Mutating an antibody Fv against a bacterial DUF2528 domain-containing protein

Target, whose residues carry no prefix: MKKTFVVRTQYDGEDYRSVEEISFYDENGDEKVDLEVTALCLDISTCADQGVDTWTYLKYKIQARLQKAGIAYEDIEFEDRE

Starting Fv, numbered sequentially along the heavy (H:) and light (L:) chains: VH: QVQLKESGPGLVAPSQSLSITCTVSGFSLTDPSINWVRQPPGKGLEWLGMIYADGDTRYNSALKSRLSISKDNSKSQVFLKMNSLHTDDTARYYCARFKDNSLDYWGQGTTLTVSS VL: DIQMTQSPASLSASVGETVTITCRASGNRKDVLAWYQQKQGKSPQLLVYYASDLADGVPSRFSGSGSGTQYSLKINSLQPEDFGSYYCQHMSIYAQTFGGGTKLEIK

This is the structural model for those sequences.
């Protein structure tokens, strides 16, 4: 079963936002952390930039990392998108 | 039909280096990480380290200076190296597959005796 | 580093009894907690993952529970094949930590 990954980020201050944890919801609706995907993506970050959609940029970076690692997924969502 | 099998030297003198090979079958090393665990005679389990699908590694902090884990995806093999062996390194060494935040399949283990 | 305290270290019980083994972890979440059984001379085998999910083929007399810092493995109606050692494990992206183990012996 392919996972829809739910990404939690944190605001690191001074224009930085980084991946904190990546989880998924199982077929019963229970949230489970994916430790391998979290470790793979933990160094992904971006800074605030005029005219750049932070969520689209982070999604692209995560997708690229998963594809390079050969990890299949259904979709990537962000827990606290604003 | 997931299988892991460790092979190593069996007996080694102190100060020498250990090299153990974990050969896997029934799954690809491009997916789950592989963990190394040891168990001294009559004692509990001790985690040594792991190698993620992308080749990134993590080590037990107490042993980090002596450990190296690598893999060859095309040969379905994971390698554990440990330098500067002591008699305290006498143990059974296991490799195990990581999945669903657990070690779901373990090899039978290979015994290392460090003795002069 | 996460500290793991597993208790008791040793436990004697009779066939048919119910036993509970406890694992405490410094600051934690249940979806990174697993339990293993090791029979003498054998490799460890996964019993429980995500704190409470039984691995395939594990009898329903085993159950895992807990949240936060405290977790338990319960074995109802002990059978002769249940004697051996039990280990909890906490996992993170940086390290894995086993509890000290519990040796379950026949009384």
């Amino acid at each position: 079963m392919k996972k829809t990954f739910v990404v939690r980020t944190q605001y690191d201050g001074e224009d930085y936002r980084s991946v904190e944890e990546i989880s998924f919801y199982d077929e019963n609706g229970d949230e489970k952390v994916d430790l391998e995907v979290t470790a793979l993506c933990l160094d992904i970050s971006t800074c605030a930039d005029q005219g750049v959609d932070t969520w689209t940029y982070l999604k692209y970076k995560i997708q690229a990392r998963l594809q390079k690692a050969g990890i299949a997924y259904e979709d990537i969502e962000f827990e606290d998108r604003e | 039909q997931v299988q892991l099998k460790e092979s190593g030297p069996g007996l080694v003198a102190p100060s020498q280096s250990l090299s153990i090979t974990c050969t896997v079958s029934g799954f690809s090393l491009t997916d789950p990480s592989i963990n190394w665990v040891r168990q001294p005679p009559g004692k509990g389990l001790e985690w040594l380290g792991m190698i993620y699908a992308d080749g990134d590694t993590r080590y037990n902090s107490a042993l980090k200076s002596r450990l190296s884990i690598s893999k060859d995806n095309s040969k379905s093999q994971v390698f554990l190296k440990m330098n500067s062996l002591h008699t305290d390194d006498t143990a059974r060494y296991y490799c195990a597959r990581f999945k669903d935040n657990s070690l779901d399949y373990w090899g039978q283990g290979t015994t290392l005796t460090v003795s002069s | 580093d996460i500290q793991m305290t597993q208790s008791p270290a040793s436990l004697s019980a009779s066939v048919g009894e119910t036993v509970t083994i406890t694992c405490r972890a410094s600051g934690n979440r249940k979806d990174v907690l697993a339990w293993y059984q090791q029979k003498q001379g054998k490799s460890p085998q996964l019993l429980v993952y995500y704190a409470s999910d039984l691995a395939d083929g594990v009898p329903s007399r085993f159950s895992g529970s807990g949240s936060g810092t405290q977790y338990s493995l319960k074995i109802n109606s002990l059978q002769p094949e249940d004697f051996g050692s039990y280990y909890c494990q906490h996992m993170s992206i940086y390290a894995q930590t086993f509890g000290g183990g519990t040796k379950l012996e026949i009384k």

All structures and binding changes here are computational predictions, not experimental observations.

Taken together, H:phenylalanine 98 to leucine and L:aspartate 31 to asparagine appear to strongly disfavor predicted binding. In CDR-H3, H:Phe98 rests against the target's helical Leu35 and Glu36, whereas leucine only grazes Glu36. In CDR-L1, L:Asp31 lies against Lys32 and Val33 and hydrogen-bonds to the Val33 backbone; asparagine keeps none of this. A new salt bridge from L:Lys30 to Glu31 evidently cannot compensate. The starting design remains the template.

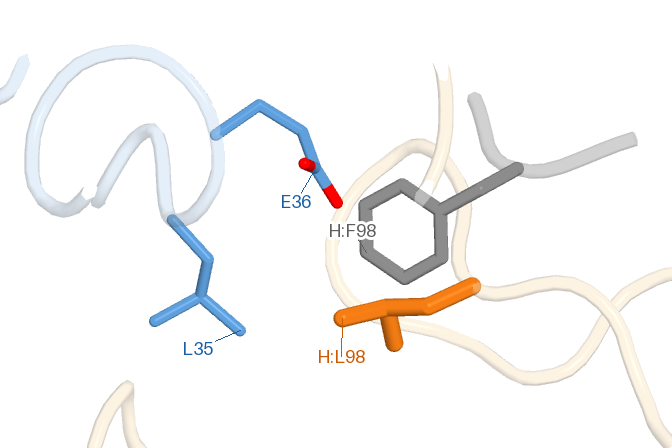
H:Phe98 to leucine beside Leu35 and Glu36, with the old side chain gray, the new one orange and target residues blue. Here and below, any dashes link polar atoms that lie close in one sampled model; the text goes by what most predictions agree on, which may be fewer bonds.

The candidate with H:tyrosine 52 to asparagine and H:phenylalanine 98 to glutamate, set against the template, is a much weaker predicted binder. H:Tyr52, in CDR-H2, normally covers Glu36 and Ala39, so two rings leave the same helix. No reliable pose emerges, though a carboxylate beside Leu35 and Glu36 plausibly suits neither.

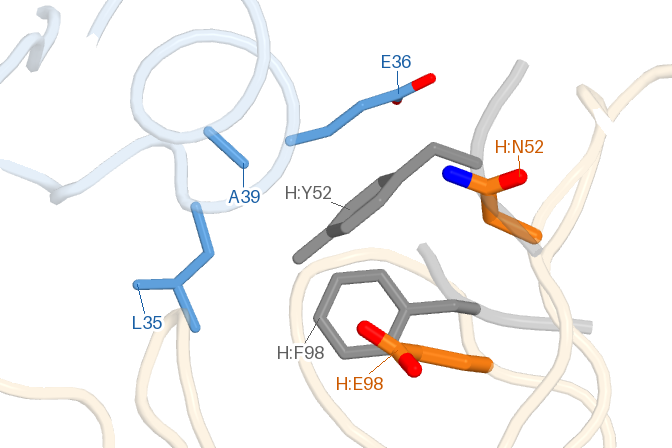
H:Tyr52 to asparagine and H:Phe98 to glutamate, with Leu35, Glu36 and Ala39.

Introducing H:serine 33 to tyrosine and L:serine 92 to aspartate is expected to lower binding. H:Ser33, in CDR-H1, hydrogen-bonds to Glu36 through both backbone and side chain. Tyrosine instead bonds to the Glu36 backbone and leans on Glu36 and Ala39, while H:Tyr52 loses Glu36, suggesting crowding. Position L:92, in CDR-L3, only brushes Leu35 either way.

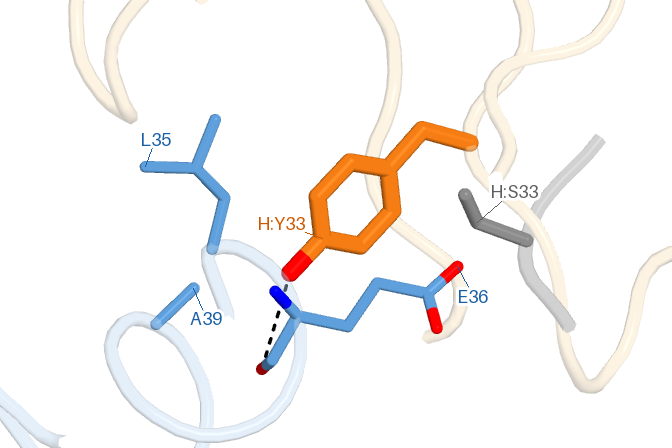
H:Ser33 to tyrosine, with Leu35, Glu36 and Ala39.

With H:threonine 30 to tyrosine and H:tyrosine 52 to serine, affinity is estimated to be lower than the template's. The ring at H:30 skims Ala69 just as threonine does. H:Ser52 no longer holds Glu36 or Ala39, and a hydrogen bond from H:Ser33 to Glu36 disappears, as does L:Tyr94's contact with Leu42. The damage may come from this wider loosening.

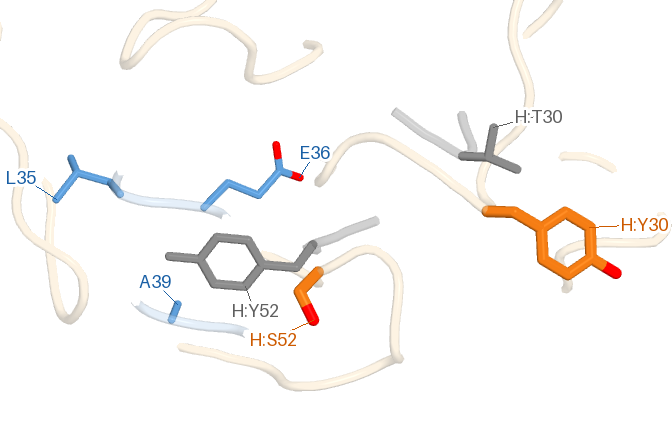
H:Tyr52 to serine and H:Thr30 to tyrosine, with Leu35, Glu36 and Ala39.

Consider L:arginine 29 to histidine with L:aspartate 31 to glutamine. The pair is predicted to hurt binding. L:Arg29 forms a salt bridge with Glu21 and touches Val33, despite lying near the like-charged Arg8. Neither replacement makes a lasting contact, so CDR-L1 gives up both that bridge and its bond to the target strand, although L:Lys30 picks up Val33.

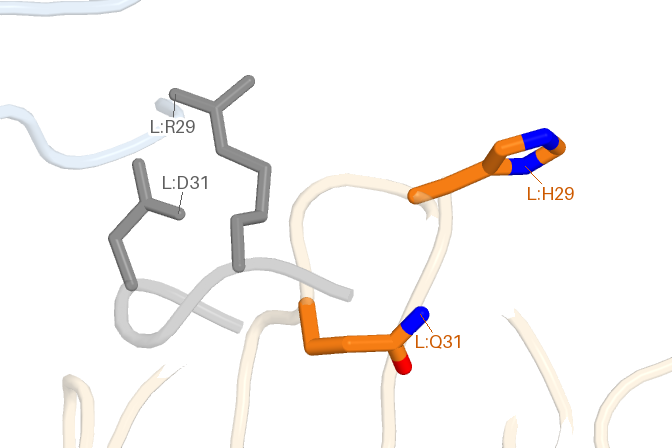
L:Asp31 to glutamine and L:Arg29 to histidine, with the old binder overlaid on the new pose and no target residue near enough to draw.

For H:serine 33 to arginine with H:phenylalanine 98 to asparagine, the predicted outcome is a large loss of affinity. The complex cannot be placed with confidence. Arginine might seem a natural partner for Glu36, but it is far bulkier than the serine bonded there, and asparagine lacks the broad face that covers Leu35.

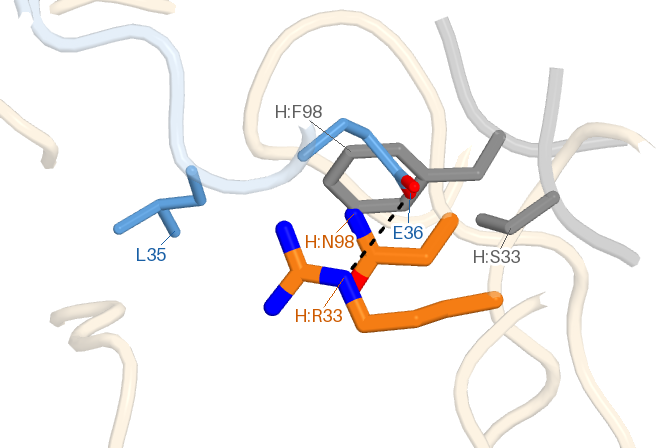
H:Ser33 to arginine and H:Phe98 to asparagine, with Leu35 and Glu36.

In combination, L:aspartate 31 to asparagine and L:tyrosine 94 to isoleucine appear to disfavor modelled binding. Asparagine again lets go of Lys32 and Val33, perhaps because it lacks a negative charge near the lysine. Isoleucine, though hydrophobic, does not retain the tyrosine's contact with Leu42 in the loop beyond the helix.

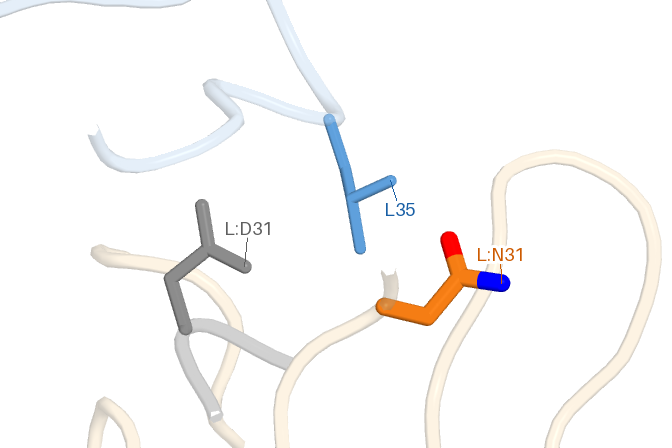
L:Asp31 to asparagine near Leu35, with the old binder overlaid on the new pose.

The candidate with L:tyrosine 50 to arginine and L:serine 92 to alanine is predicted to bind far more weakly than the template. L:Tyr50, in CDR-L2, lies against Lys32, while L:Ser92 hardly meets Leu35. Repulsion between arginine and Lys32 is a reasonable guess, but there is no dependable pose to confirm it.

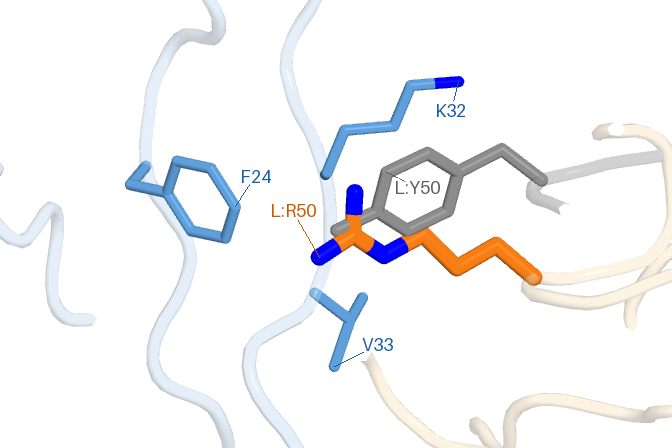
L:Tyr50 to arginine, with Phe24, Lys32 and Val33.

Introducing H:alanine 53 to leucine and L:isoleucine 93 to valine is expected to raise binding. Where alanine makes no stable contact, leucine reaches lightly to Glu36, Leu40, Ala69 and Ile71, a mostly nonpolar patch. Valine keeps the isoleucine's contacts with Leu35, Thr38 and Ala39 but drops Leu42. The added reach may help, though the two effects cannot be separated. This candidate becomes the template.

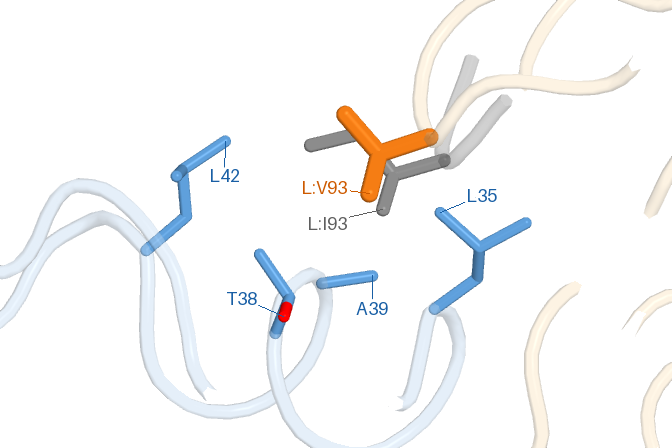
L:Ile93 to valine, with Leu35, Thr38, Ala39 and Leu42.

With H:serine 33 to aspartate and H:tyrosine 52 to phenylalanine, estimated affinity falls below the template's. Phenylalanine preserves the contact with Ala39. Aspartate keeps the backbone bond to Glu36 but replaces the serine's side-chain bond with a like charge, making repulsion the likelier cause.

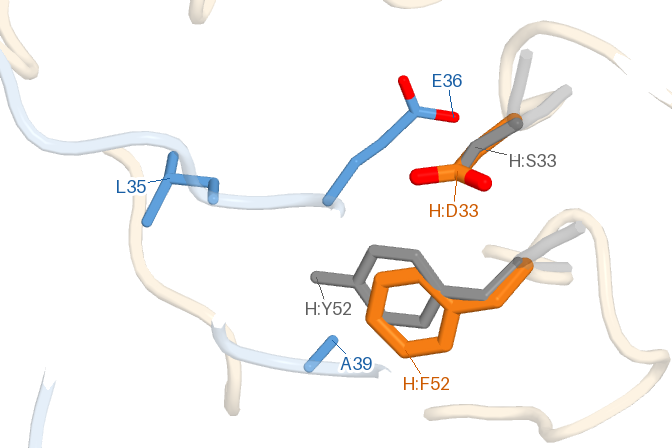
H:Ser33 to aspartate and H:Tyr52 to phenylalanine, with Leu35, Glu36 and Ala39.

Consider H:aspartate 54 to glycine with L:tyrosine 50 to glutamine. Predicted binding is about unchanged. Glutamine still lies against Lys32, so a ring seems optional there. Glycine gives up Leu40, but H:Leu53 settles onto Leu40 and Glu36, and H:Asn101 gains a bond to the Leu35 backbone. Backbone bonds involving H:Ser33 and L:Asp31 are lost, perhaps cancelling these gains. Neither mutation is kept.

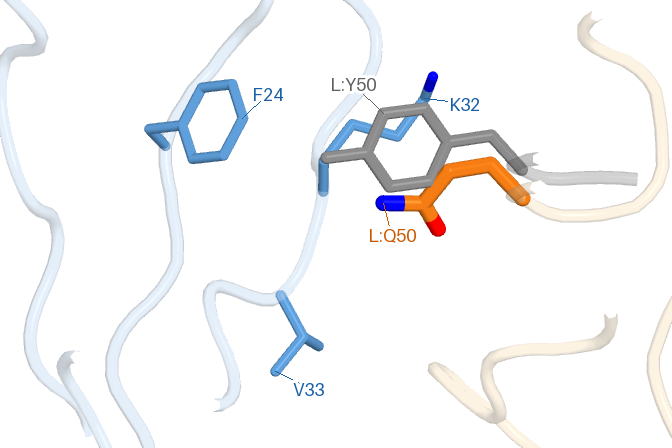
L:Tyr50 to glutamine, with Phe24, Lys32 and Val33.

For H:tyrosine 52 to asparagine with L:serine 92 to asparagine, the prediction is essentially no change in affinity. H:Asn52 loses Ala39, L:Asn92 remains at the fringe of Leu35, and L:Met91 now presses on Leu35. The H:52 ring is thus dispensable in this setting, possibly because other packing makes up for it. The template stays.

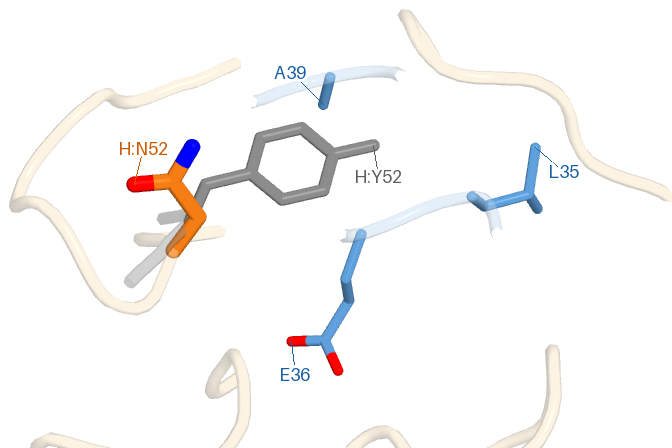
H:Tyr52 to asparagine, with Leu35, Glu36 and Ala39.

Taken together, L:arginine 29 to glutamine and L:aspartate 53 to glycine appear to strongly disfavor predicted binding. Two salt bridges go, L:Arg29 to Glu21 and L:Asp53 to Lys32, and neither replacement engages the target. L:Asp31 also releases Lys32 and Val33, while L:Lys30 moves against Glu21 and near the like-charged Arg8. The light chain's hold on the strand seems to unravel.

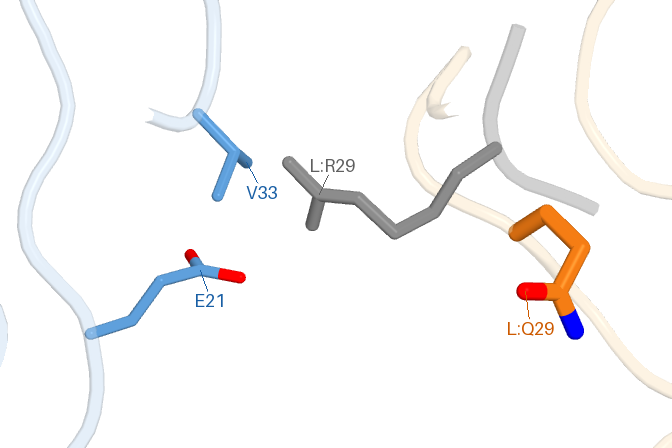
L:Arg29 to glutamine, with Glu21 and Val33.

The candidate with H:serine 33 to glycine and H:aspartate 54 to glycine, set against the template, is a stronger predicted binder. H:Gly33 keeps the backbone bond to Glu36 without a side chain, and H:Gly54 only brushes Leu40. H:Leu53 now packs against Glu36 and adds its own backbone bond, while L:Met91 takes over Leu35 from L:Val93. Removing side chains may let both heavy-chain loops close around Glu36. This becomes the template.

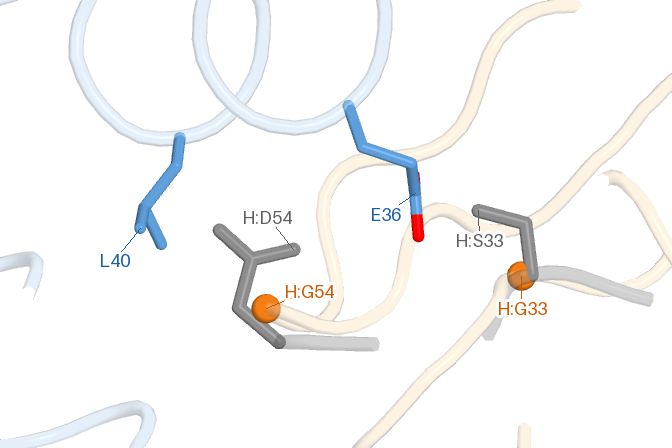
H:Ser33 and H:Asp54, each to glycine, with Glu36 and Leu40.

Introducing H:leucine 53 to asparagine and L:valine 93 to serine is expected to lower binding sharply. Asparagine loses the leucine's packing and backbone bond, merely grazing Glu36 and Ile71. In this template L:Val93 covers Thr38, Ala39 and Leu42; serine keeps only Ala39 and bonds to the Leu35 backbone. That bond is apparently poor payment for the lost nonpolar surface.

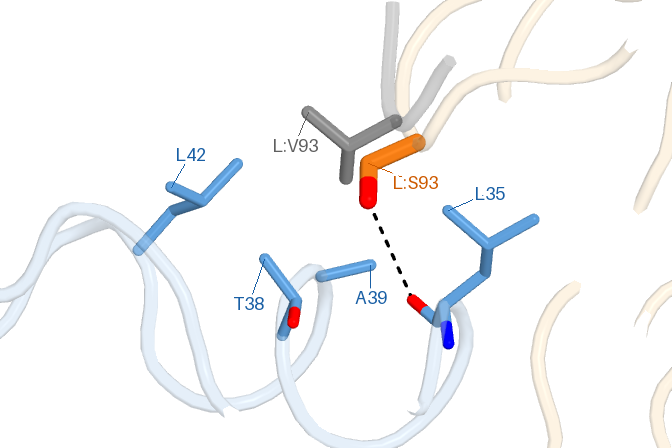
L:Val93 to serine, with Leu35, Thr38, Ala39 and Leu42.

With H:arginine 58 to tyrosine and L:aspartate 31 to glutamate, affinity is estimated to be lower than the template's. Position H:58 stays marginal to Leu42. Glutamate keeps the charge yet loses Lys32 and the Val33 backbone bond, suggesting that length matters too. Packing by L:Arg29, L:Met91 and L:Val93 also slips.

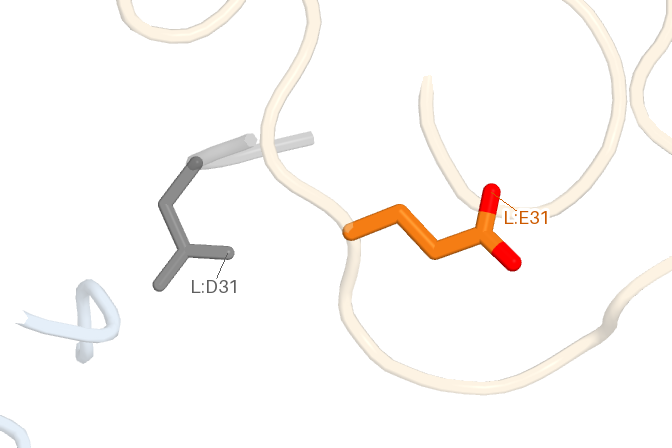
L:Asp31 to glutamate, with the old binder overlaid on the new pose and no target residue near enough to draw.

Consider L:arginine 29 to isoleucine with L:aspartate 31 to asparagine. The pair is predicted to hurt binding. Both positions disengage from the target. L:Lys30 inherits the Glu21 salt bridge, along with the proximity to Arg8, and L:Val32 picks up Val33, but the bond to the Val33 backbone from L:Asp31 goes unreplaced.

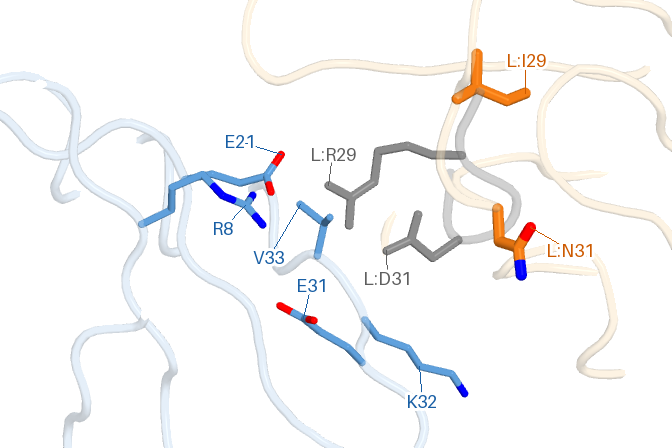
L:Arg29 to isoleucine and L:Asp31 to asparagine, with Arg8, Glu21, Glu31, Lys32 and Val33.

For H:proline 32 to asparagine with L:aspartate 53 to serine, the predicted outcome is a gain of affinity. Position H:32 only skims Glu36 before and after, serine abandons the Lys32 salt bridge, and H:Tyr52 gains packing on Leu35. These contacts do not clearly explain the gain, but they show that the bridge is expendable here. Both mutations are kept.

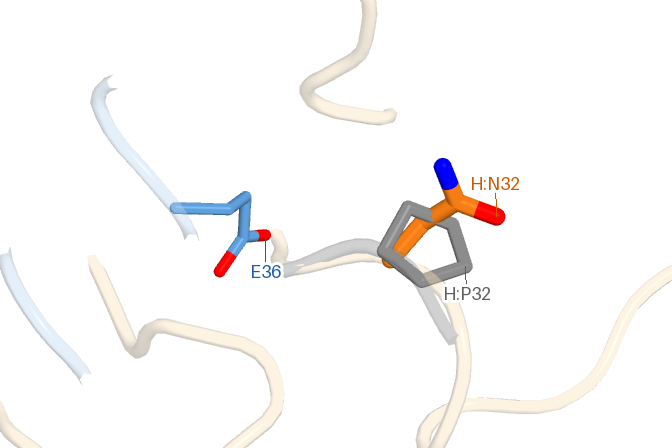
H:Pro32 to asparagine, with Glu36.

That candidate is the overall best, with a confidently modelled interface and much stronger predicted binding than the start. It carries H:Asn32, H:Gly33, H:Leu53, H:Gly54, L:Ser53 and L:Val93.

Final sequence: VH: QVQLKESGPGLVAPSQSLSITCTVSGFSLTDNGINWVRQPPGKGLEWLGMIYLGGDTRYNSALKSRLSISKDNSKSQVFLKMNSLHTDDTARYYCARFKDNSLDYWGQGTTLTVSS VL: DIQMTQSPASLSASVGETVTITCRASGNRKDVLAWYQQKQGKSPQLLVYYASSLADGVPSRFSGSGSGTQYSLKINSLQPEDFGSYYCQHMSVYAQTFGGGTKLEIK

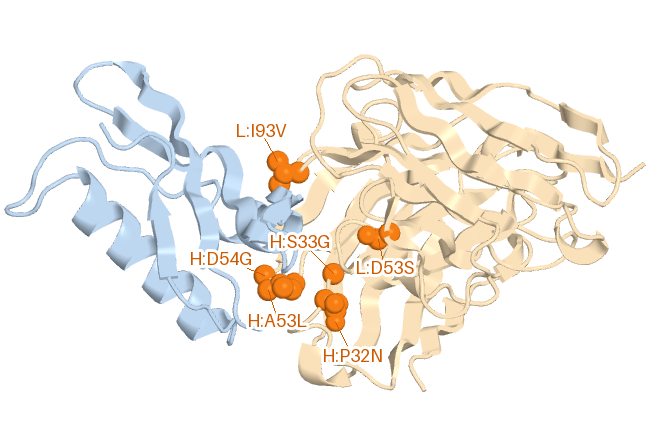
The whole final complex, with the target pale blue, the binder pale orange and side chains that differ from the start as orange spheres.

Because every candidate pairs two mutations, single-position preferences remain inferences. The predictions favor nonpolar cover of the target's helix and the adjoining Leu42. H:Phe98, H:Tyr52 and L:Met91 gather on Leu35, L:Val93 spans Thr38, Ala39 and Leu42, and L:Tyr94 adds to Leu42. Every candidate replacing H:Phe98 fares far worse, while the H:52 ring is more negotiable. Glu36 is best met by backbone hydrogen bonds from a tiny residue at H:33 and a hydrophobic one at H:53, with glycine accepted at H:54.

Along the neighboring strand, the predictions favor H:Asn101 bonding to the backbone of Val33 and Leu35, with the short acidic L:Asp31 and an uncharged residue at L:50 against Lys32. L:Arg29 also seems worth keeping, since every candidate replacing it loses ground, although it is not among the final design's firm contacts. They disfavor bulk or negative charge at H:33, positive charge at L:50, and polar replacements for the hydrophobic pair at H:53 and L:93.